Q: The target is a four helix bundle protein from an Acidobacteriota bacterium.

Target sequence: MSESIVLTKAIKFALRIVALYRYLTDEKKEFVMSKQILLSGAFIAKHVNAALHARSREAFASEMYVALQKALETQLWLLLLNEAKFISNEQHQSMKDDCVEMIKLTSSISKTSHQNE

Starting minibinder: SPEEEKFKRLLQKGLARLFRIRTPEEGEEAVKDIIEEFRKNGFTNLDWLVRLLRVIAAVVAKSRQ

This is the structural model for those sequences.
Amino acid sequence: MSESIVLTKAIKFALRIVALYRYLTDEKKEFVMSKQILLSGAFIAKHVNAALHARSREAFASEMYVALQKALETQLWLLLLNEAKFISNEQHQSMKDDCVEMIKLTSSISKTSHQNE
Amino acid sequence: SPEEEKFKRLLQKGLARLFRIRTPEEGEEAVKDIIEEFRKNGFTNLDWLVRLLRVIAAVVAKSRQ
Repeated sequence: MSESIVLTKAIKFALRIVALYRYLTDEKKEFVMSKQILLSGAFIAKHVNAALHARSREAFASEMYVALQKALETQLWLLLLNEAKFISNEQHQSMKDDCVEMIKLTSSISKTSHQNE
Repeated sequence: SPEEEKFKRLLQKGLARLFRIRTPEEGEEAVKDIIEEFRKNGFTNLDWLVRLLRVIAAVVAKSRQ
């Protein structure tokens, strides 16, 4: 997967997260979990971008691993928002599908970077 | 971490401003000012954030149709 493709997907996911944040704050008046998912979702793109600017294989792998952790945190917040009835099952499934894609991409890249080369 | 909390605070502040823009010109000005504030607070490698904020500004400005 091209490095620019991964960042592009991460930015697209962050855009969906910001839209969700706006919905939660404006429509649902939810101000706690919305701020947490904003941070974790945006940080996927932040750490993918940092990986692309890394000066060593070890720094690249480390940044991609943090991006993976932020994607996993985002998945947890999506589950909690759905269980608490702030988002519908349809909203949850749609966002979860994108979040799982980010988990898979960051996990695969992190694993490849940790393998000996 | 203190750095992550600072980032969160700056992002929340920036988004609050972006959500209130009325025109594309206000959006461009807001994005510029938001990014400068991140730079003043020591954050670097912000191209991804510029790209994100520009799209948000465009969406918000369009919603004012």

A: Every structure and outcome here is a computed prediction, with no experiment to confirm it.

Q: What happens when binder Arg51 goes to Tyr and Arg64 to Ile, both in helix 3?

A: Predicted binding is greatly reduced. Arg51 ordinarily hydrogen-bonds to target Thr8 and rests against target Ile11, while Arg64 sits near the like-charged target Arg22. Any relief of that repulsion seems outweighed, but the mutant has no reliable placement, and the two mutations cannot be judged separately. The start remains the running best.

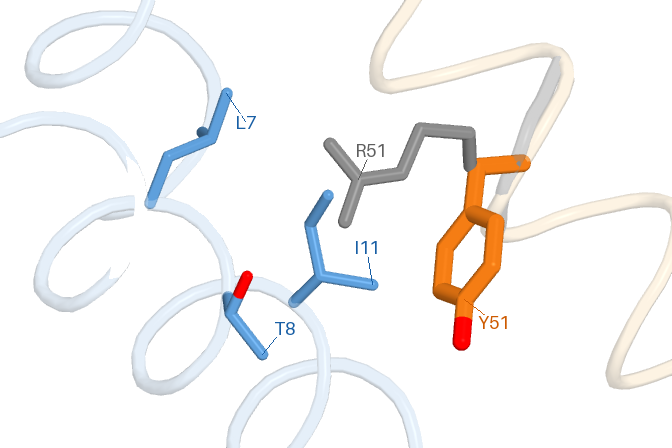
Arg51 to Tyr is overlaid on the earlier pose, with the old side chain gray, the new one orange and target Leu7, Thr8 and Ile11 blue. Only one of the repeated predictions is pictured each time, with dashes for its possible hydrogen bonds; the discussion ignores those that don't recur across predictions.

Q: What about Phe19 to Pro, in the binder's helix 1?

A: Predicted binding is essentially unchanged, so Phe19 stays. Its ring covers target Val18, Tyr21 and Arg22, whereas proline only grazes Arg22. Binder Leu15 loses target Tyr21 but gains a backbone hydrogen bond to target Arg22, and binder Arg64 is no longer near that arginine. These gains and losses may cancel.

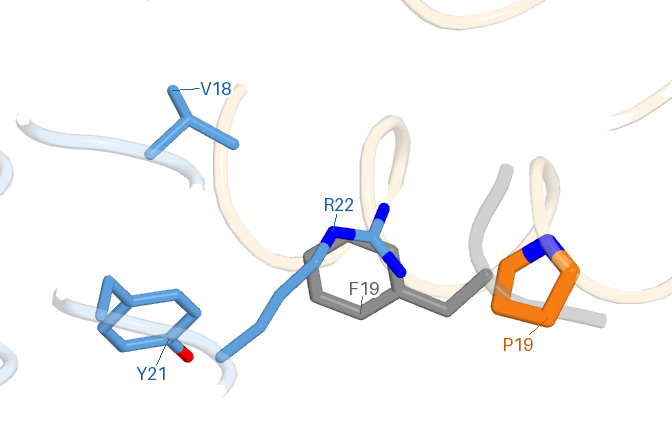
Phe19 to Pro is shown beside target Val18, Tyr21 and Arg22.

Q: How does Trp48 to Leu, in binder helix 3, fare?

A: It sharply reduces predicted binding and is dropped. Tryptophan lies against target Ala45, Lys46 and Asn49, and with leucine the binder's position becomes uncertain. The broad ring probably covers a surface that a smaller side chain cannot.

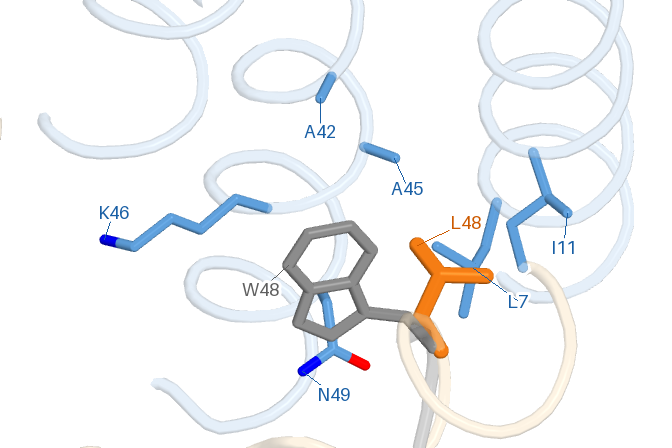
Trp48 to Leu is overlaid on the earlier pose near target Ala45, Lys46 and Asn49.

Q: And binder Leu11 to Pro together with Leu52 to Asn?

A: Predicted binding is much reduced, and no dependable complex emerges. In the running best, Leu11 in helix 1 meets target Leu38, and Leu52 in helix 3 meets target Ala14 and Leu15. Proline could disrupt the helix, and asparagine brings a polar amide to a nonpolar patch. Either might be responsible.

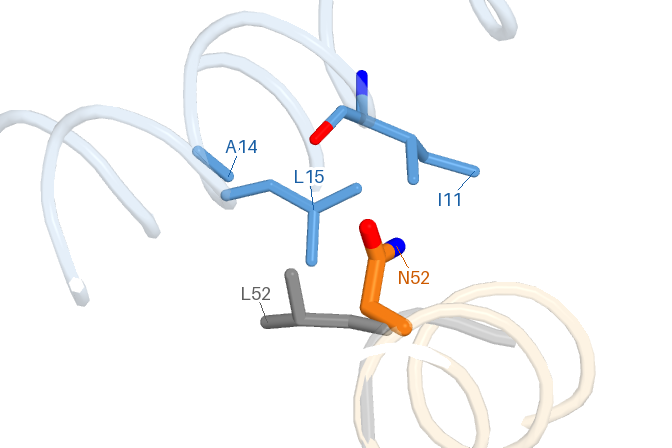
Leu52 to Asn is overlaid on the earlier pose beside target Ile11, Ala14 and Leu15.

Q: What does the binder's Leu15 to Ala do?

A: It reduces predicted binding heavily. This helix 1 leucine nestles among target Val18, Tyr21 and Leu38. The mutant cannot be placed with confidence, but a lone methyl group would presumably leave that hydrophobic site underfilled.

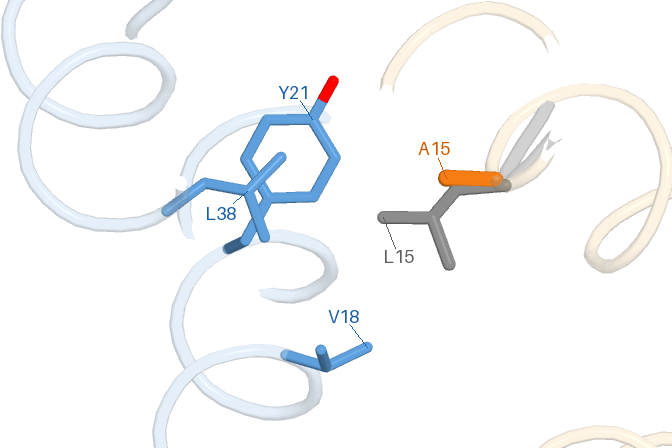
Leu15 to Ala is overlaid on the earlier pose among target Val18, Tyr21 and Leu38.

Q: What about binder Leu11 to Ile?

A: Predicted binding is strongly reduced. Leucine touches target Leu38, while the isoleucine mutant has no trustworthy arrangement. The two side chains share their size and nonpolar character, so shape likely matters: isoleucine branches closer to the backbone.

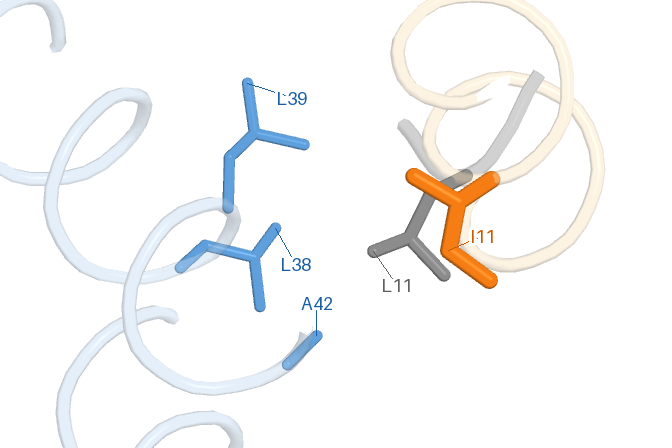
Leu11 to Ile appears with target Leu38, Leu39 and Ala42.

Q: What about Val55 to Leu, in binder helix 3?

A: Predicted binding is greatly improved, and this mutant becomes the running best. Both side chains lean on target Leu15, so the contacts alone don't explain the gain. Leucine's longer reach may give a snugger fit, and it generally suits a helix better than valine.

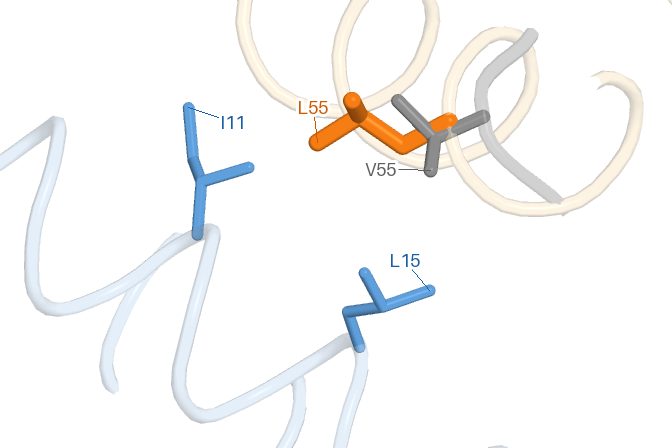
Val55 to Leu appears with target Ile11 and Leu15.

Q: With Leu55 in place, what follows from binder Phe7 to Asn plus Leu52 to Arg?

A: The pair severely reduces predicted binding and leaves the docking unresolved. Phe7 in helix 1 normally lies against target Phe43 and Lys46, and Leu52 against target Ala14 and Leu15. Removing the ring or pushing a charge into a nonpolar patch could each be costly.

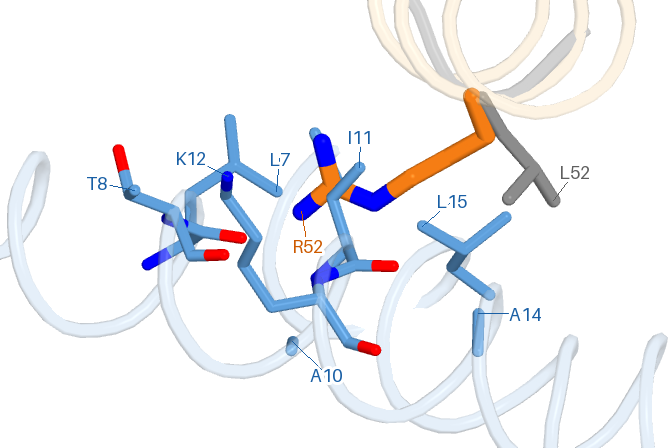
Leu52 to Arg is overlaid on the earlier pose near target Ile11, Ala14 and Leu15.

Q: And Ser63 to Glu, in binder helix 3?

A: That improves predicted binding and is carried forward. Serine has no consistent contact with the target, whereas glutamate forms a salt bridge with target Arg22. Giving that positive charge a negative partner probably accounts for the gain.

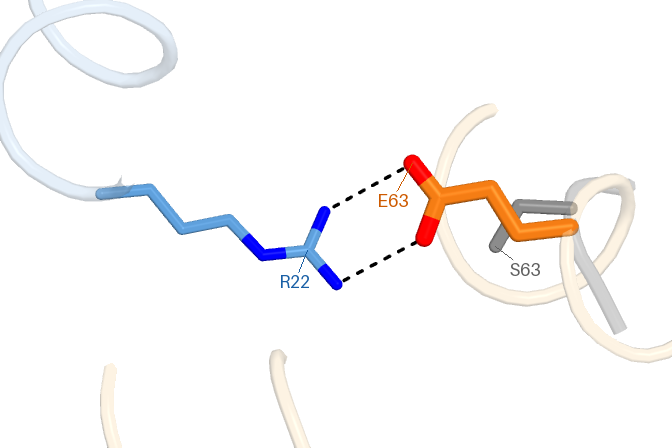
Ser63 to Glu is shown with target Arg22.

Q: How does binder Leu15 to Glu compare with this running best?

A: Predicted binding is greatly reduced, with no clear bound arrangement. Leucine's neighbours, target Val18, Tyr21 and Leu38, are largely nonpolar, and burying a carboxylate there is likely expensive. Together with the alanine mutant, this suggests a need for hydrophobic bulk.

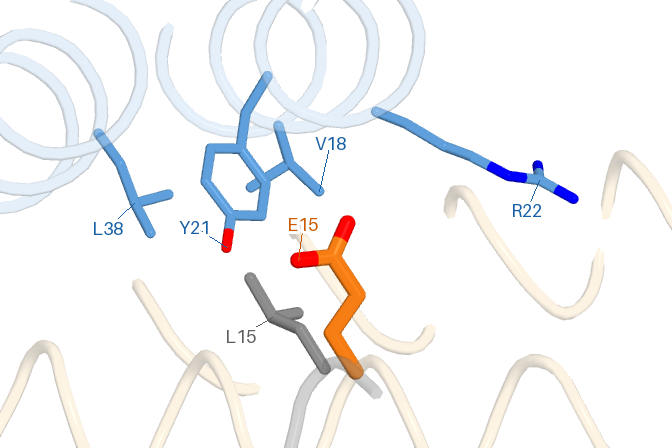
Leu15 to Glu is overlaid on the earlier pose among target Val18, Tyr21, Arg22 and Leu38.

Q: What comes of binder Trp48 to Asp with Arg51 to Trp?

A: Together they reduce predicted binding steeply. In the running best, Trp48 spans target Ile11, Ala45, Lys46 and Asn49, while Arg51 touches target Ile11 and hydrogen-bonds to target Thr8. The new contacts are uncertain. Losing the ring at 48 may suffice, given the earlier leucine mutant, so Arg51's share is unknown.

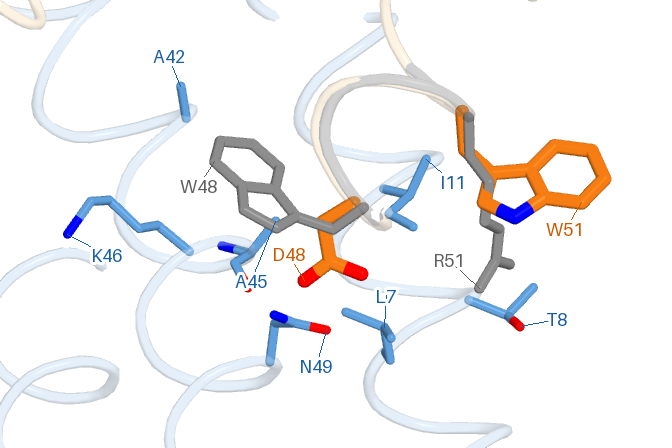
Trp48 to Asp and Arg51 to Trp are overlaid on the earlier pose near target Thr8, Ile11, Ala45, Lys46 and Asn49.

Q: And binder Glu4 to Ala with Leu52 to Met?

A: Predicted binding is reduced by a wide margin, and the binder finds no definite position. Alanine cannot keep the salt bridge from Glu4, in helix 1, to target Lys70, and may lose its contact with target Phe43. Methionine stays nonpolar but may fit target Ala14 and Leu15 differently. The two effects cannot be separated.

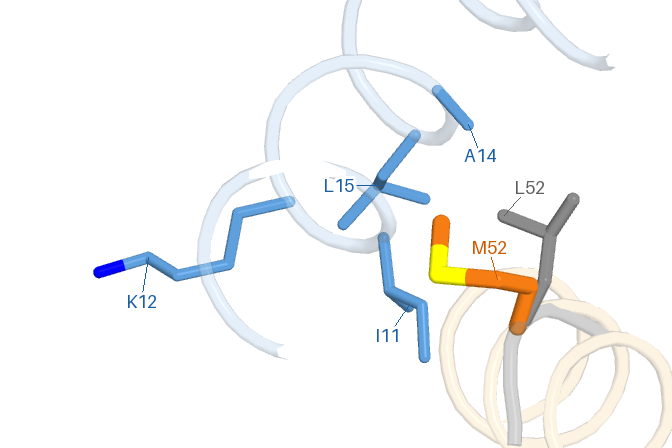
Leu52 to Met is overlaid on the earlier pose beside target Ile11, Lys12, Ala14 and Leu15.

Q: What does binder Phe7 to Val do?

A: It sharply reduces predicted binding. The mutant's placement is unreliable, but valine is probably too short to replace the ring against target Phe43 and Lys46. Being nonpolar seems insufficient here.

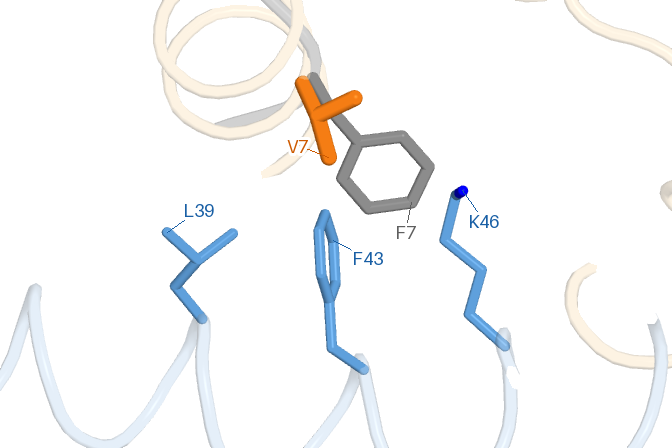
Phe7 to Val is overlaid on the earlier pose near target Leu39, Phe43 and Lys46.

Q: How about binder Leu11 to Arg?

A: Predicted binding is heavily reduced, leaving no credible complex. A long, charged side chain replaces the leucine against target Leu38. Since isoleucine also fares poorly, this site appears to favor leucine's particular nonpolar shape.

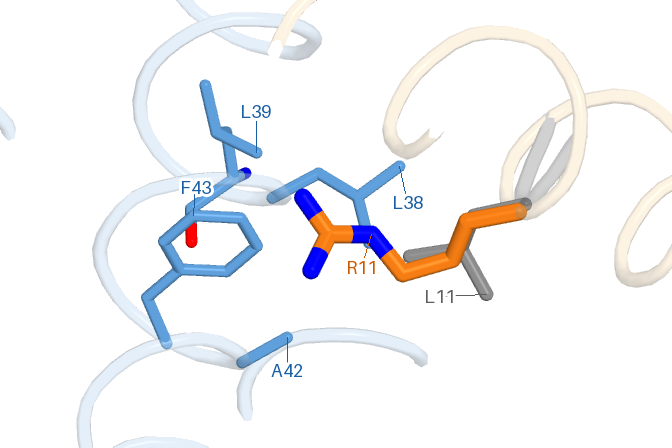
Leu11 to Arg is overlaid on the earlier pose beside target Leu38, Leu39, Ala42 and Phe43.

Q: What happens with binder Glu4 to Trp and Phe7 to Trp?

A: Predicted binding is strongly reduced, and the new contacts cannot be trusted. Both original residues touch target Phe43, with Glu4 also pairing with target Lys70 and Phe7 meeting target Lys46. Crowding by two large rings, loss of the salt bridge, or both could explain it.

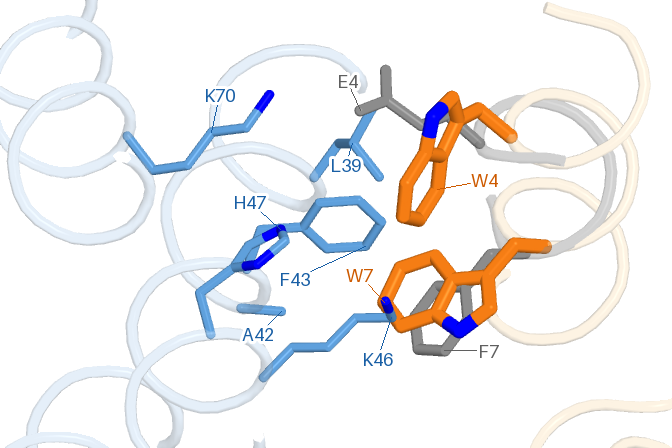
Glu4 to Trp and Phe7 to Trp are overlaid on the earlier pose near target Phe43, Lys46 and Lys70.

Q: And binder Lys8 to Val with Ile56 to Val?

A: Predicted binding is improved, and both mutations are kept. In helix 1, Lys8 touches target Leu39, while Val8 meets target Lys35 as well. In helix 3, either residue at 56 contacts target Val18. Elsewhere, binder Glu5 gains a salt bridge to target Lys35, binder Gln12 a hydrogen bond to target Tyr21, and binder Glu4 a contact with target Leu39. Removing a positive charge near target Lys35 may help, though neither mutation is tested alone.

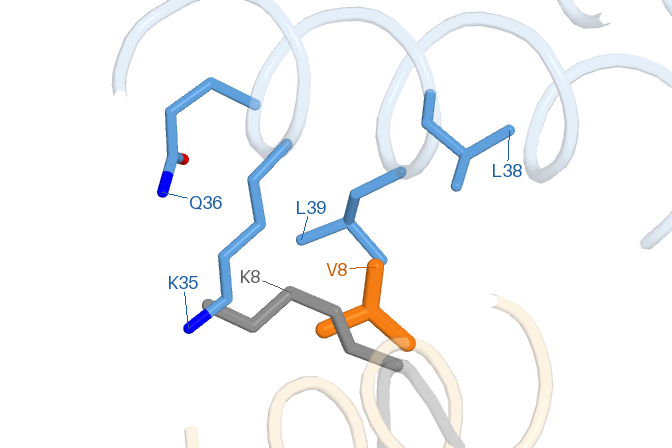
Lys8 to Val appears with target Lys35, Gln36, Leu38 and Leu39.

Q: Which design is best overall?

A: It combines Val55 to Leu, Ser63 to Glu, Lys8 to Val and Ile56 to Val. Its predicted binding is greatly improved over the start, and its interface is modelled with confidence.

Final sequence: SPEEEKFVRLLQKGLARLFRIRTPEEGEEAVKDIIEEFRKNGFTNLDWLVRLLRLVAAVVAKERQ

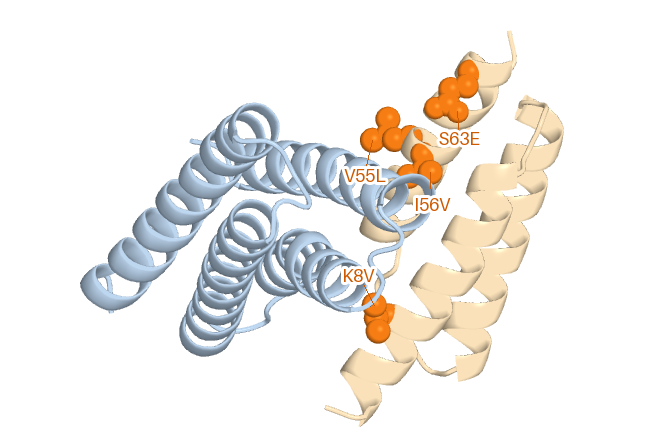
The whole final complex shows the target in pale blue and the binder in pale orange, with side chains that differ from the start as orange spheres.

Q: What does this target want from a binder?

A: The predictions favor a closely fitted hydrophobic face across two helices. Binder helix 1 supplies Phe7 against target Phe43 and Lys46, Leu11 against target Leu38, and Leu15 among target Val18, Tyr21 and Leu38. Helix 3 supplies the broad Trp48 ring over target Ala45, Lys46 and Asn49, and leucine in preference to valine at 55 against target Leu15.

Around that face, they favor complementary charge, most clearly binder Glu63 opposite target Arg22. The binder's valines at 8 and 56 are supported as a pair. Its Glu4, Arg51 and Leu52 look worth keeping, though they change only in double mutants, while position 19 tolerates proline. The predictions argue against shrinking binder residues 7, 15 or 48, putting charge at 11 or 15, and assuming that isoleucine can stand in for leucine at 11.